# Designing a minibinder against Psb28

The target is the photosystem II reaction center Psb28 protein.

Target sequence: MKAVIQFIKGIEETTIPIINITRSTDGSTGTATFTFEDASIFYTIVSPESEITGMFLIDKEGTLSTRDINAKFIQGKPKTLQAIYIMKNAEAWDRFMRFMERYSDENDLTFIRA

Starting binder sequence: QRRRLSRAERLRRRLRRIRRAIRRELGEELEHTEPKPGTPGEAERAARVLESSIEHLRENPRYREIVERQ

Here is the predicted structure of the unmutated complex.
């Protein structure tokens, strides 16, 4: 099973996000912020009752999720989705990084540290 | 004859300064993702990614003052 991102279960998000990751110096906590410019979900036909309430990171090990998601609108149209995923301990960090490695490999991304 | 830095190079230098300051003042290490190098148009795409990453930091109250000083 490939690593995918969904905002609505069953609908793969095809826009590749910009991902910013912060890790504490002791490695005990981390935060990943996903920024989707012109997210494909905005152009996908869904029922009127459908609402984006979270982001799902799905791979062969299962699903990671967050409800910390915001949309930015320009001229009344949704333009950007931003989701924040928090890693509260080293186990959560390691699990998230395994998803990220798979997702990056499958989508031709590389990580840049300053 | 002098050489001028590209827009992406200027943005990378600024983001590097910001990240060093965040590590120094807050004890946090930062990373971001970019498309792999070697494709046409990479410089324009990299500049957009770098702008987005700096704006992400500027929008966060925890980092805003540090970003503005850099």
């Amino acid at each position: 099973m490939k690593a995918v991102i969904q905002f609505i279960k069953g609908i793969e998000e095809t826009t590749i996000p910009i991902i910013n990751i912060t890790r504490s110096t002791d490695g005990s906590t981390g935060t990943a912020t996903f920024t989707f410019e012109d997210a494909s979900i905005f152009y996908t036909i869904v029922s009127p009752e459908s609402e984006i309430t979270g982001m799902f990171l799905i791979d062969k090990e299962g699903t990671l999720s967050t409800r910390d998601i915001n949309a930015k609108f320009i001229q009344g149209k949704p333009k950007t989705l931003q989701a924040i995923y928090i890693m509260k301990n080293a186990e959560a960090w390691d699990r998230f990084m395994r998803f990220m490695e798979r997702y990056s490999d499958e989508n031709d991304l590389t990580f840049i540290r300053a | 004859q002098r050489r001028r830095l590209s827009r992406a190079e200027r943005l990378r230098r600024r983001l590097r300064r910001i990240r060093r300051a965040i590590r120094r003042e807050l004890g946090e290490e930062l990373e971001h993702t970019e498309p792999k190098p070697g494709t046409p148009g990479e410089a324009e795409r990299a500049a957009r990614v770098l702008e987005s990453s700096i704006e992400h930091l500027r929008e966060n109250p925890r980092y805003r003052e540090i970003v503005e000083r850099q």

All structures and binding changes here are computed, not measured.

## Design 1: H32Q

Binder H32, on the strand, lies against target N20 and I112 and pairs backbones with I112. With H32Q included, the binder is predicted to underperform the starting sequence, which remains the working design. The variant cannot be placed confidently on the target, so I can only suspect that the ring matters.

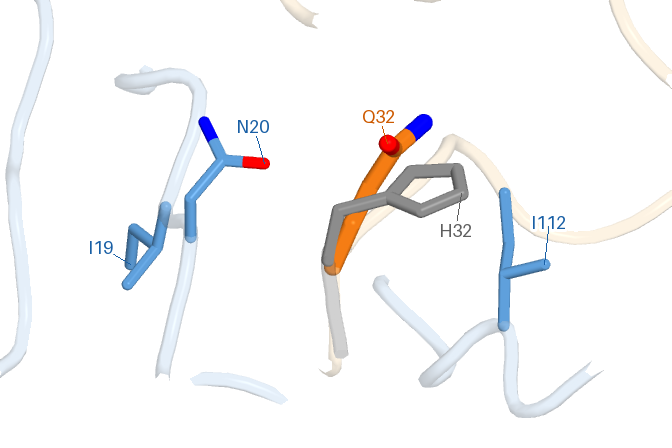
H32Q, with the old side chain gray, the new one orange, and target I19, N20 and I112 blue. Here and below, any dashes link polar atoms that lie close in one sampled model; the description keeps to bonds found in a majority of the models.

## Design 2: K36I

Binder K36, in the loop after the strand, hydrogen-bonds backbone to backbone with target D108 and touches D108 and L109. The K36I variant is one to drop, with weaker predicted binding. No reliable arrangement emerges; perhaps a branched hydrophobe suits this loop poorly.

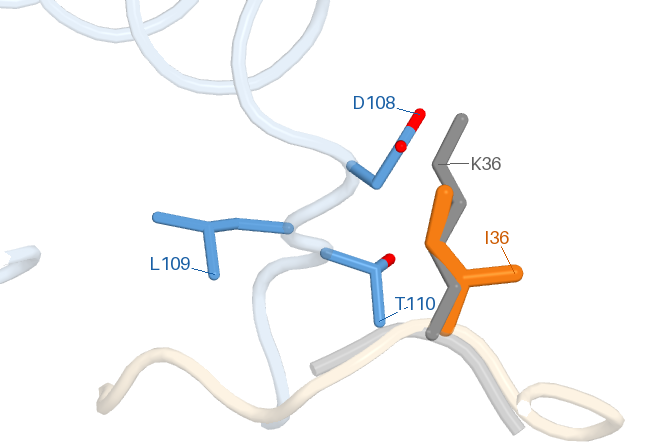
K36I beside target D108, L109 and T110.

## Design 3: L30S

Binder L30, early in the strand, rests on target T22. Predicted binding with L30S worsens sharply. The modelled complex is too uncertain to read, but serine may offer too little nonpolar surface.

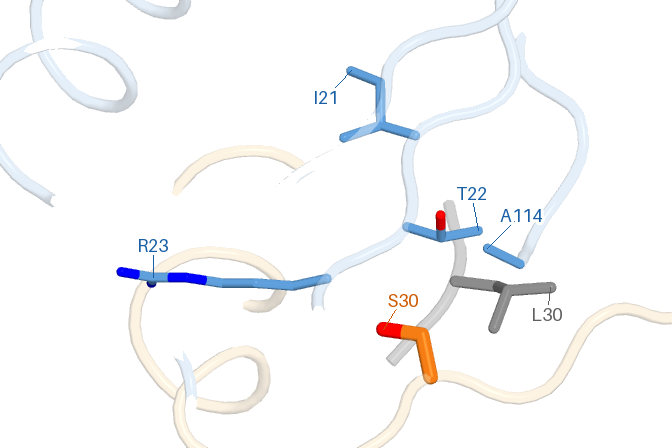
L30S with target I21, T22, R23 and A114.

## Design 4: E34K

Binder E34 pairs backbones with target T110 and leans on I112. E34K in this part of the strand is predicted to disfavor binding. There is no trustworthy geometry to explain why, though reversing a charge on an already arginine-rich binder may be unhelpful.

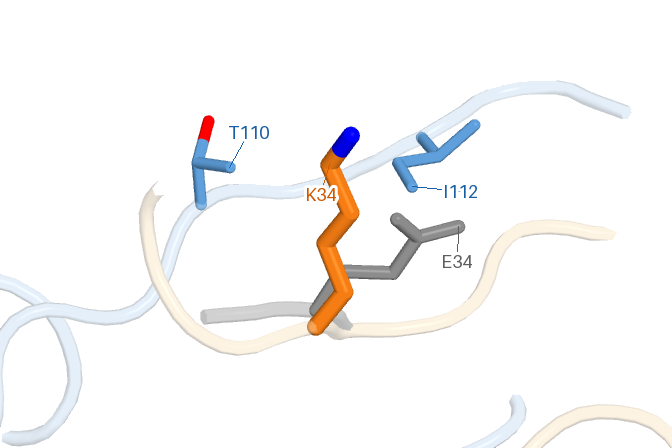
E34K near target T110 and I112.

## Design 5: K36R

K36R keeps the positive charge where the binder's loop meets target D108 and L109. My read of the prediction is a probable loss in affinity. The binder's placement is uncertain, leaving the cost of so conservative a change unexplained.

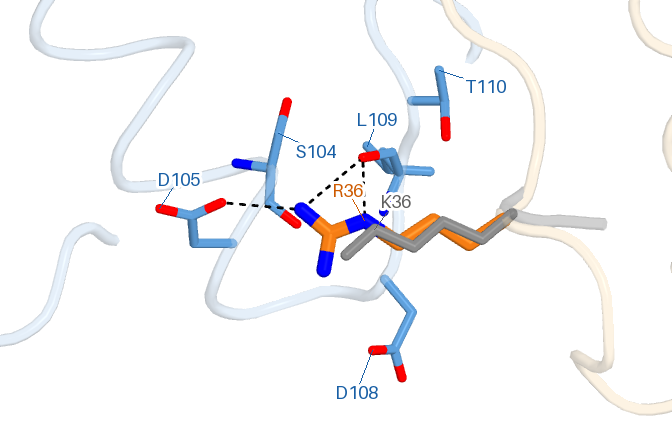
K36R with target S104, D105, D108, L109 and T110.

## Design 6: S53F

Binder S53, on the second helix, hydrogen-bonds to target N20. As long as it carries S53F, the binder is expected to fall behind the working design. No dependable complex is predicted, but phenylalanine cannot replace the hydroxyl's bond and may crowd the site.

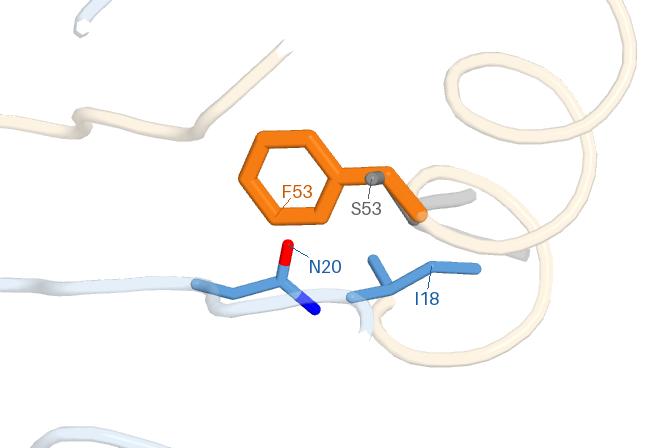
S53F beside target I18 and N20.

## Design 7: E31Y

Binder E31, mid-strand, pairs backbones with target I21 and lies against R113, forming a salt bridge. The E31Y variant is a keeper, predicted to bind far better, and becomes the working design. Tyrosine retains the backbone pairing and contacts target I21, W93, F111, I112 and R113. Covering this largely hydrophobic patch apparently repays the lost salt bridge with plenty to spare.

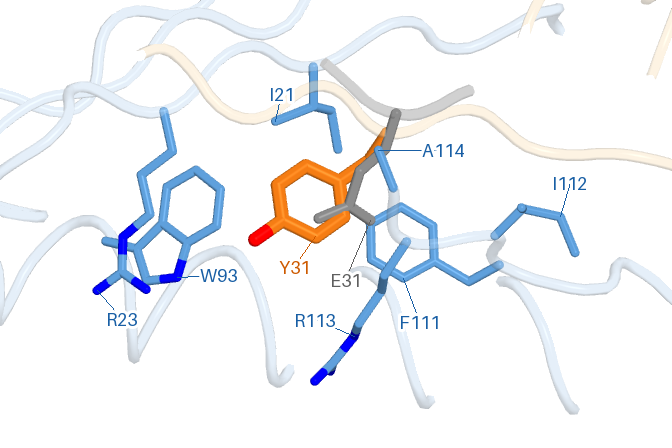
E31Y among target I21, W93, F111, I112 and R113.

## Design 8: S53Q

S53Q puts a longer polar side chain where the binder's serine bonds to target N20. Modelled binding worsens, so serine stays. Glutamine touches target I18 instead, and binder T33 loses a hydrogen bond to the target's I19 backbone. Taken with S53F, this suggests that reaching N20 calls for something both short and polar.

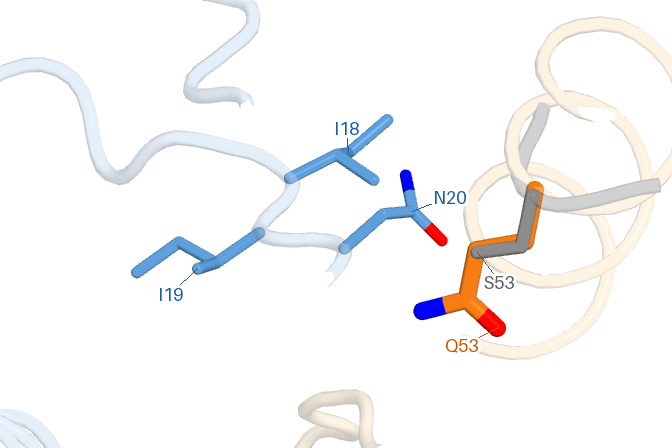
S53Q with target I18, I19 and N20.

## Design 9: K36S

K36S shortens the binder residue lying against target D108 and L109. This loop change has a neutral influence on predicted binding and is not kept. Serine preserves the D108 contacts and adds hydrogen bonds to target T110 and the D108 and L109 backbones, while binder T33 loses its packing against target I19. The gains and losses may cancel.

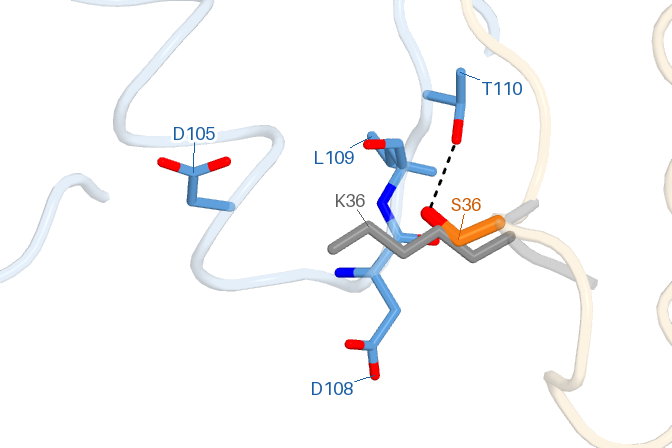
K36S near target D105, D108, L109 and T110.

## Design 10: Y31K

Y31K replaces the binder ring that contacts target I21, W93, F111, I112 and R113. I read the prediction as a large loss in affinity. Lysine keeps only the backbone pairing with I21, and binder E28 leaves target T22. New contacts from binder R16, R19 and H32 apparently cannot make up for uncovering the hydrophobic patch.

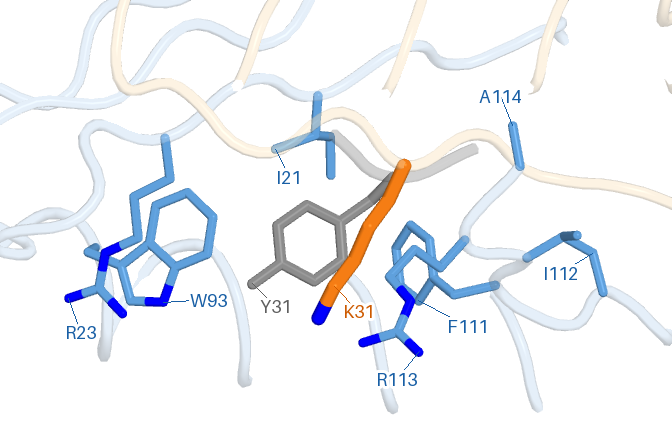
Y31K among target I21, W93, F111, I112 and R113.

## Design 11: E34S

E34S trims the binder glutamate that pairs with target T110 and touches I112. With it, the binder is predicted to track the working design closely, and glutamate stays. The backbone bond survives, although serine misses I112 and binder Y31 loses contact with target F111 and I112. The acid seems dispensable, so the earlier E34K penalty may reflect lysine itself or the different background.

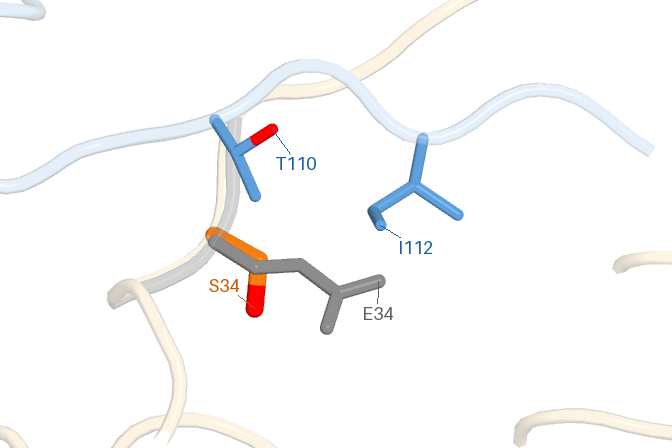
E34S beside target T110 and I112.

## Design 12: Y31D

Y31D puts a short acid where the binder's tyrosine spans target I21, W93 and F111 through R113. This variant is a clear discard, with far weaker predicted binding. Aspartate still pairs backbones with I21, touches F111 and R113, and gains a bond to the target's A114 backbone, but packing against I21 and W93 disappears. Binder E28 and S52 also lose contacts. As with lysine, charge looks like a poor substitute for the ring.

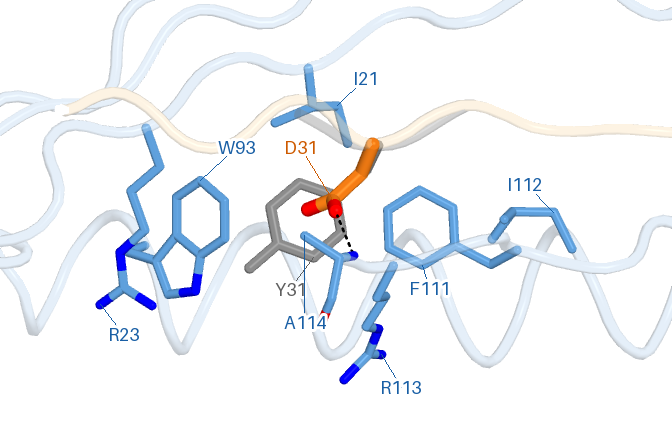
Y31D with target I21, W93, F111, R113 and A114.

## Design 13: K36Q

K36Q removes the charge from the binder loop residue touching target D108 and L109. Computed binding holds, and the working design is unchanged. Glutamine keeps the backbone bond and contact with D108 but lets go of L109, suggesting that neither that contact nor the charge is essential here.

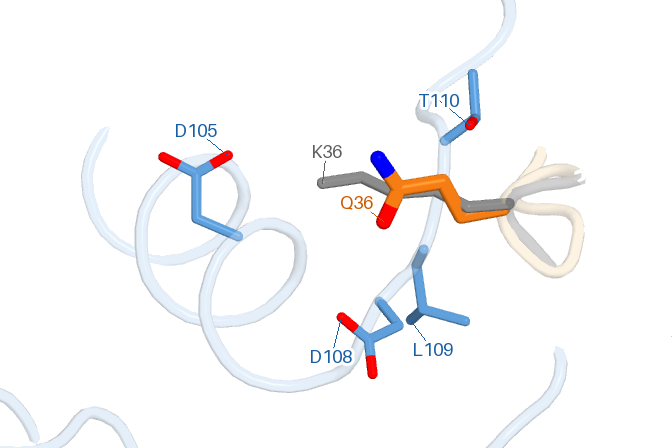
K36Q near target D105, D108, L109 and T110.

## Design 14: L30V

In the working design, binder L30 makes a backbone-to-backbone hydrogen bond with target A114. L30V within the strand is predicted to favor binding, and it is carried forward with E31Y. Valine only grazes target I21, T22, I112 and A114, while binder Y63 replaces binder E28 against T22. Valine's own contacts hardly explain the gain; its preference for strand geometry may help, which would also fit serine's poor showing.

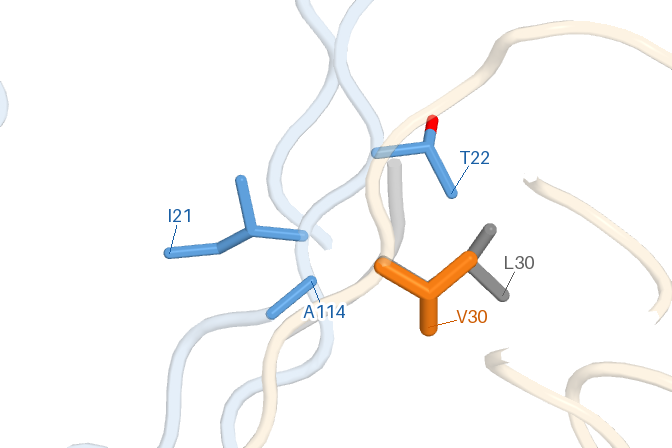
L30V beside target I21, T22 and A114.

## Design 15: K36R

K36R returns, now alongside V30 and Y31, replacing the binder lysine that meets target D108 and L109. My read of this prediction is probably no real difference, so lysine stays. Arginine keeps the D108 contacts and adds a salt bridge there, but loses L109. An ion pair can yield little when water competes for both charges. The same change was unfavorable earlier, so background seems to matter.

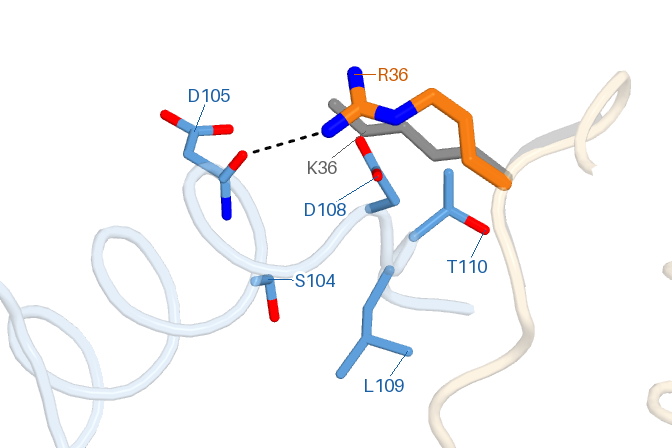
K36R with target S104, D105, D108, L109 and T110.

## Design 16: H32Y

Binder H32 now rests on target I112 and pairs with its backbone. With H32Y included, the binder is predicted to outbind the working design by a wide margin, and takes its place. Tyrosine makes the same contacts, so these alone do not explain the gain. Elsewhere, binder R19 bonds to the target's R113 backbone and binder E29 and Y31 reach target A114, while binder E34 leaves I112. The larger ring may seat the target's C-terminal stretch better, consistent with the loss on changing to glutamine.

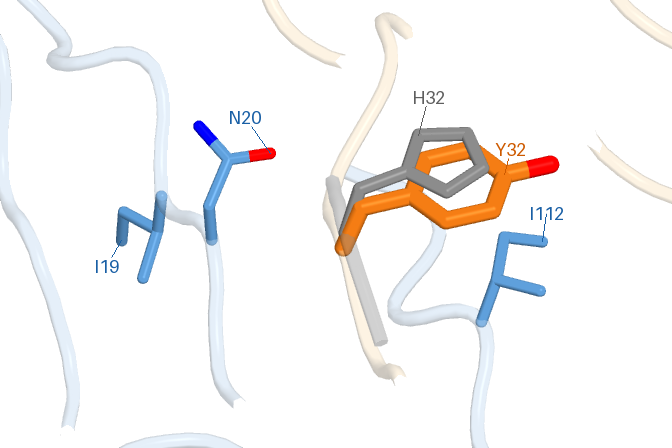
H32Y near target I19, N20 and I112.

## Design 17: Y31W

Binder Y31 now contacts target I21, W93, F111, R113 and A114. The Y31W variant is dropped, as its predicted binding is far worse. Tryptophan keeps most contacts, gaining target M97 and losing A114, and hydrogen bonding to target T25 rearranges at binder L26 and G27. That hardly accounts for so large a penalty; the indole may fit awkwardly, or tyrosine's hydroxyl may matter.

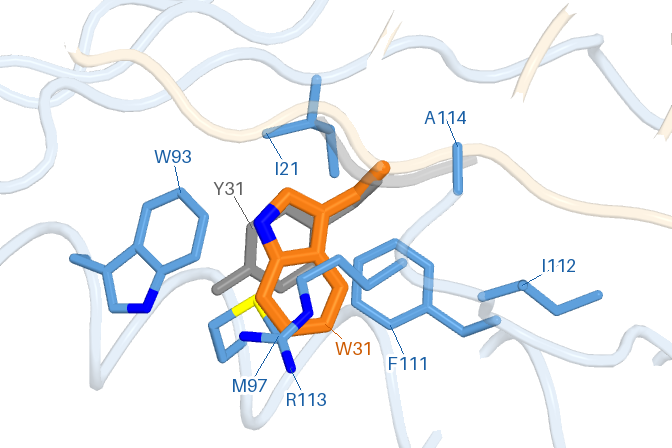
Y31W among target I21, W93, M97, F111, R113 and A114.

## Design 18: R19V

Binder R19, on the first helix, hydrogen-bonds to the backbone of target R113. R19V at this part of the interface is predicted to disfavor binding, so arginine stays. Valine touches target A114, binder R23 bonds to that residue's backbone, and binder E34 regains target I112. However, binder E29 and Y31 lose A114, and binder T33 loses packing against target I19. Arginine's reach probably helps position the target's tail.

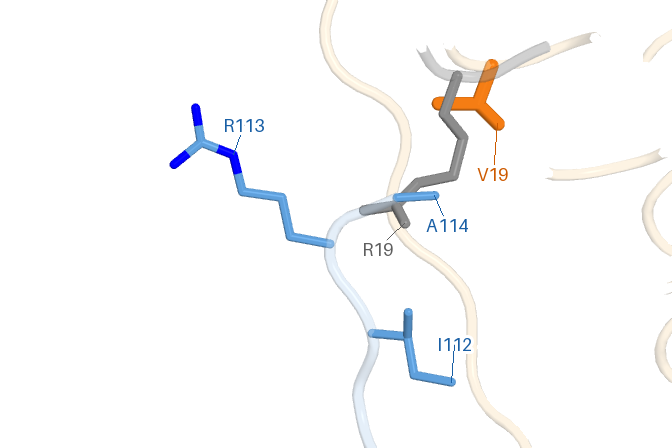
R19V beside target I112, R113 and A114.

## The final design and what Psb28 wants

The best overall is design 16, which combines L30V, E31Y and H32Y. It has a confidently modelled interface and is predicted to bind far better than the start.

Final sequence: QRRRLSRAERLRRRLRRIRRAIRRELGEEVYYTEPKPGTPGEAERAARVLESSIEHLRENPRYREIVERQ

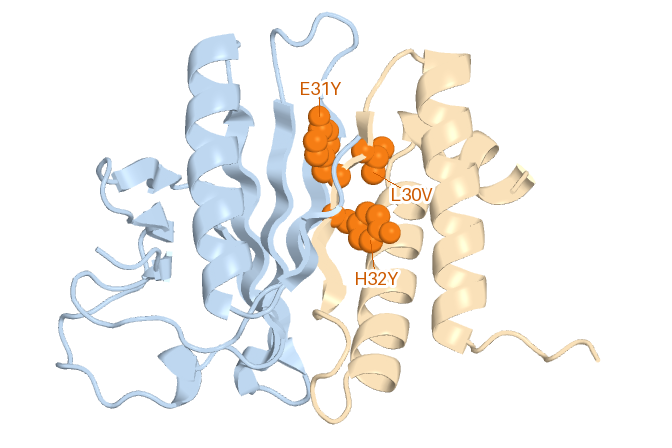
The final complex, with the target pale blue, the binder pale orange, and the changed side chains V30, Y31 and Y32 as orange spheres.

The predictions favor a binder strand that pairs along both edges: binder residues 29, 31 and 33 with target R23, I21 and I19, and binder residues 32 and 34, followed by loop residue 36, with target I112, T110 and D108. On that frame, the largest gains come from tyrosine at 31, covering target I21, W93 and F111, and tyrosine at 32, against target I112. They also favor valine at binder position 30, a small hydrogen-bonding serine at 53 facing target N20, and arginine at 19 reaching the target's tail.

The modelled results argue against lysine, aspartate or tryptophan at binder position 31, serine at 30, glutamine at 32, valine at 19 and larger residues at 53. Positions 34 and 36 seem to contribute mainly through their backbones. Once Y31 is present, they accept the polar replacements tried without predicted gain, although E34K, K36I and K36R are all unfavorable in the starting binder.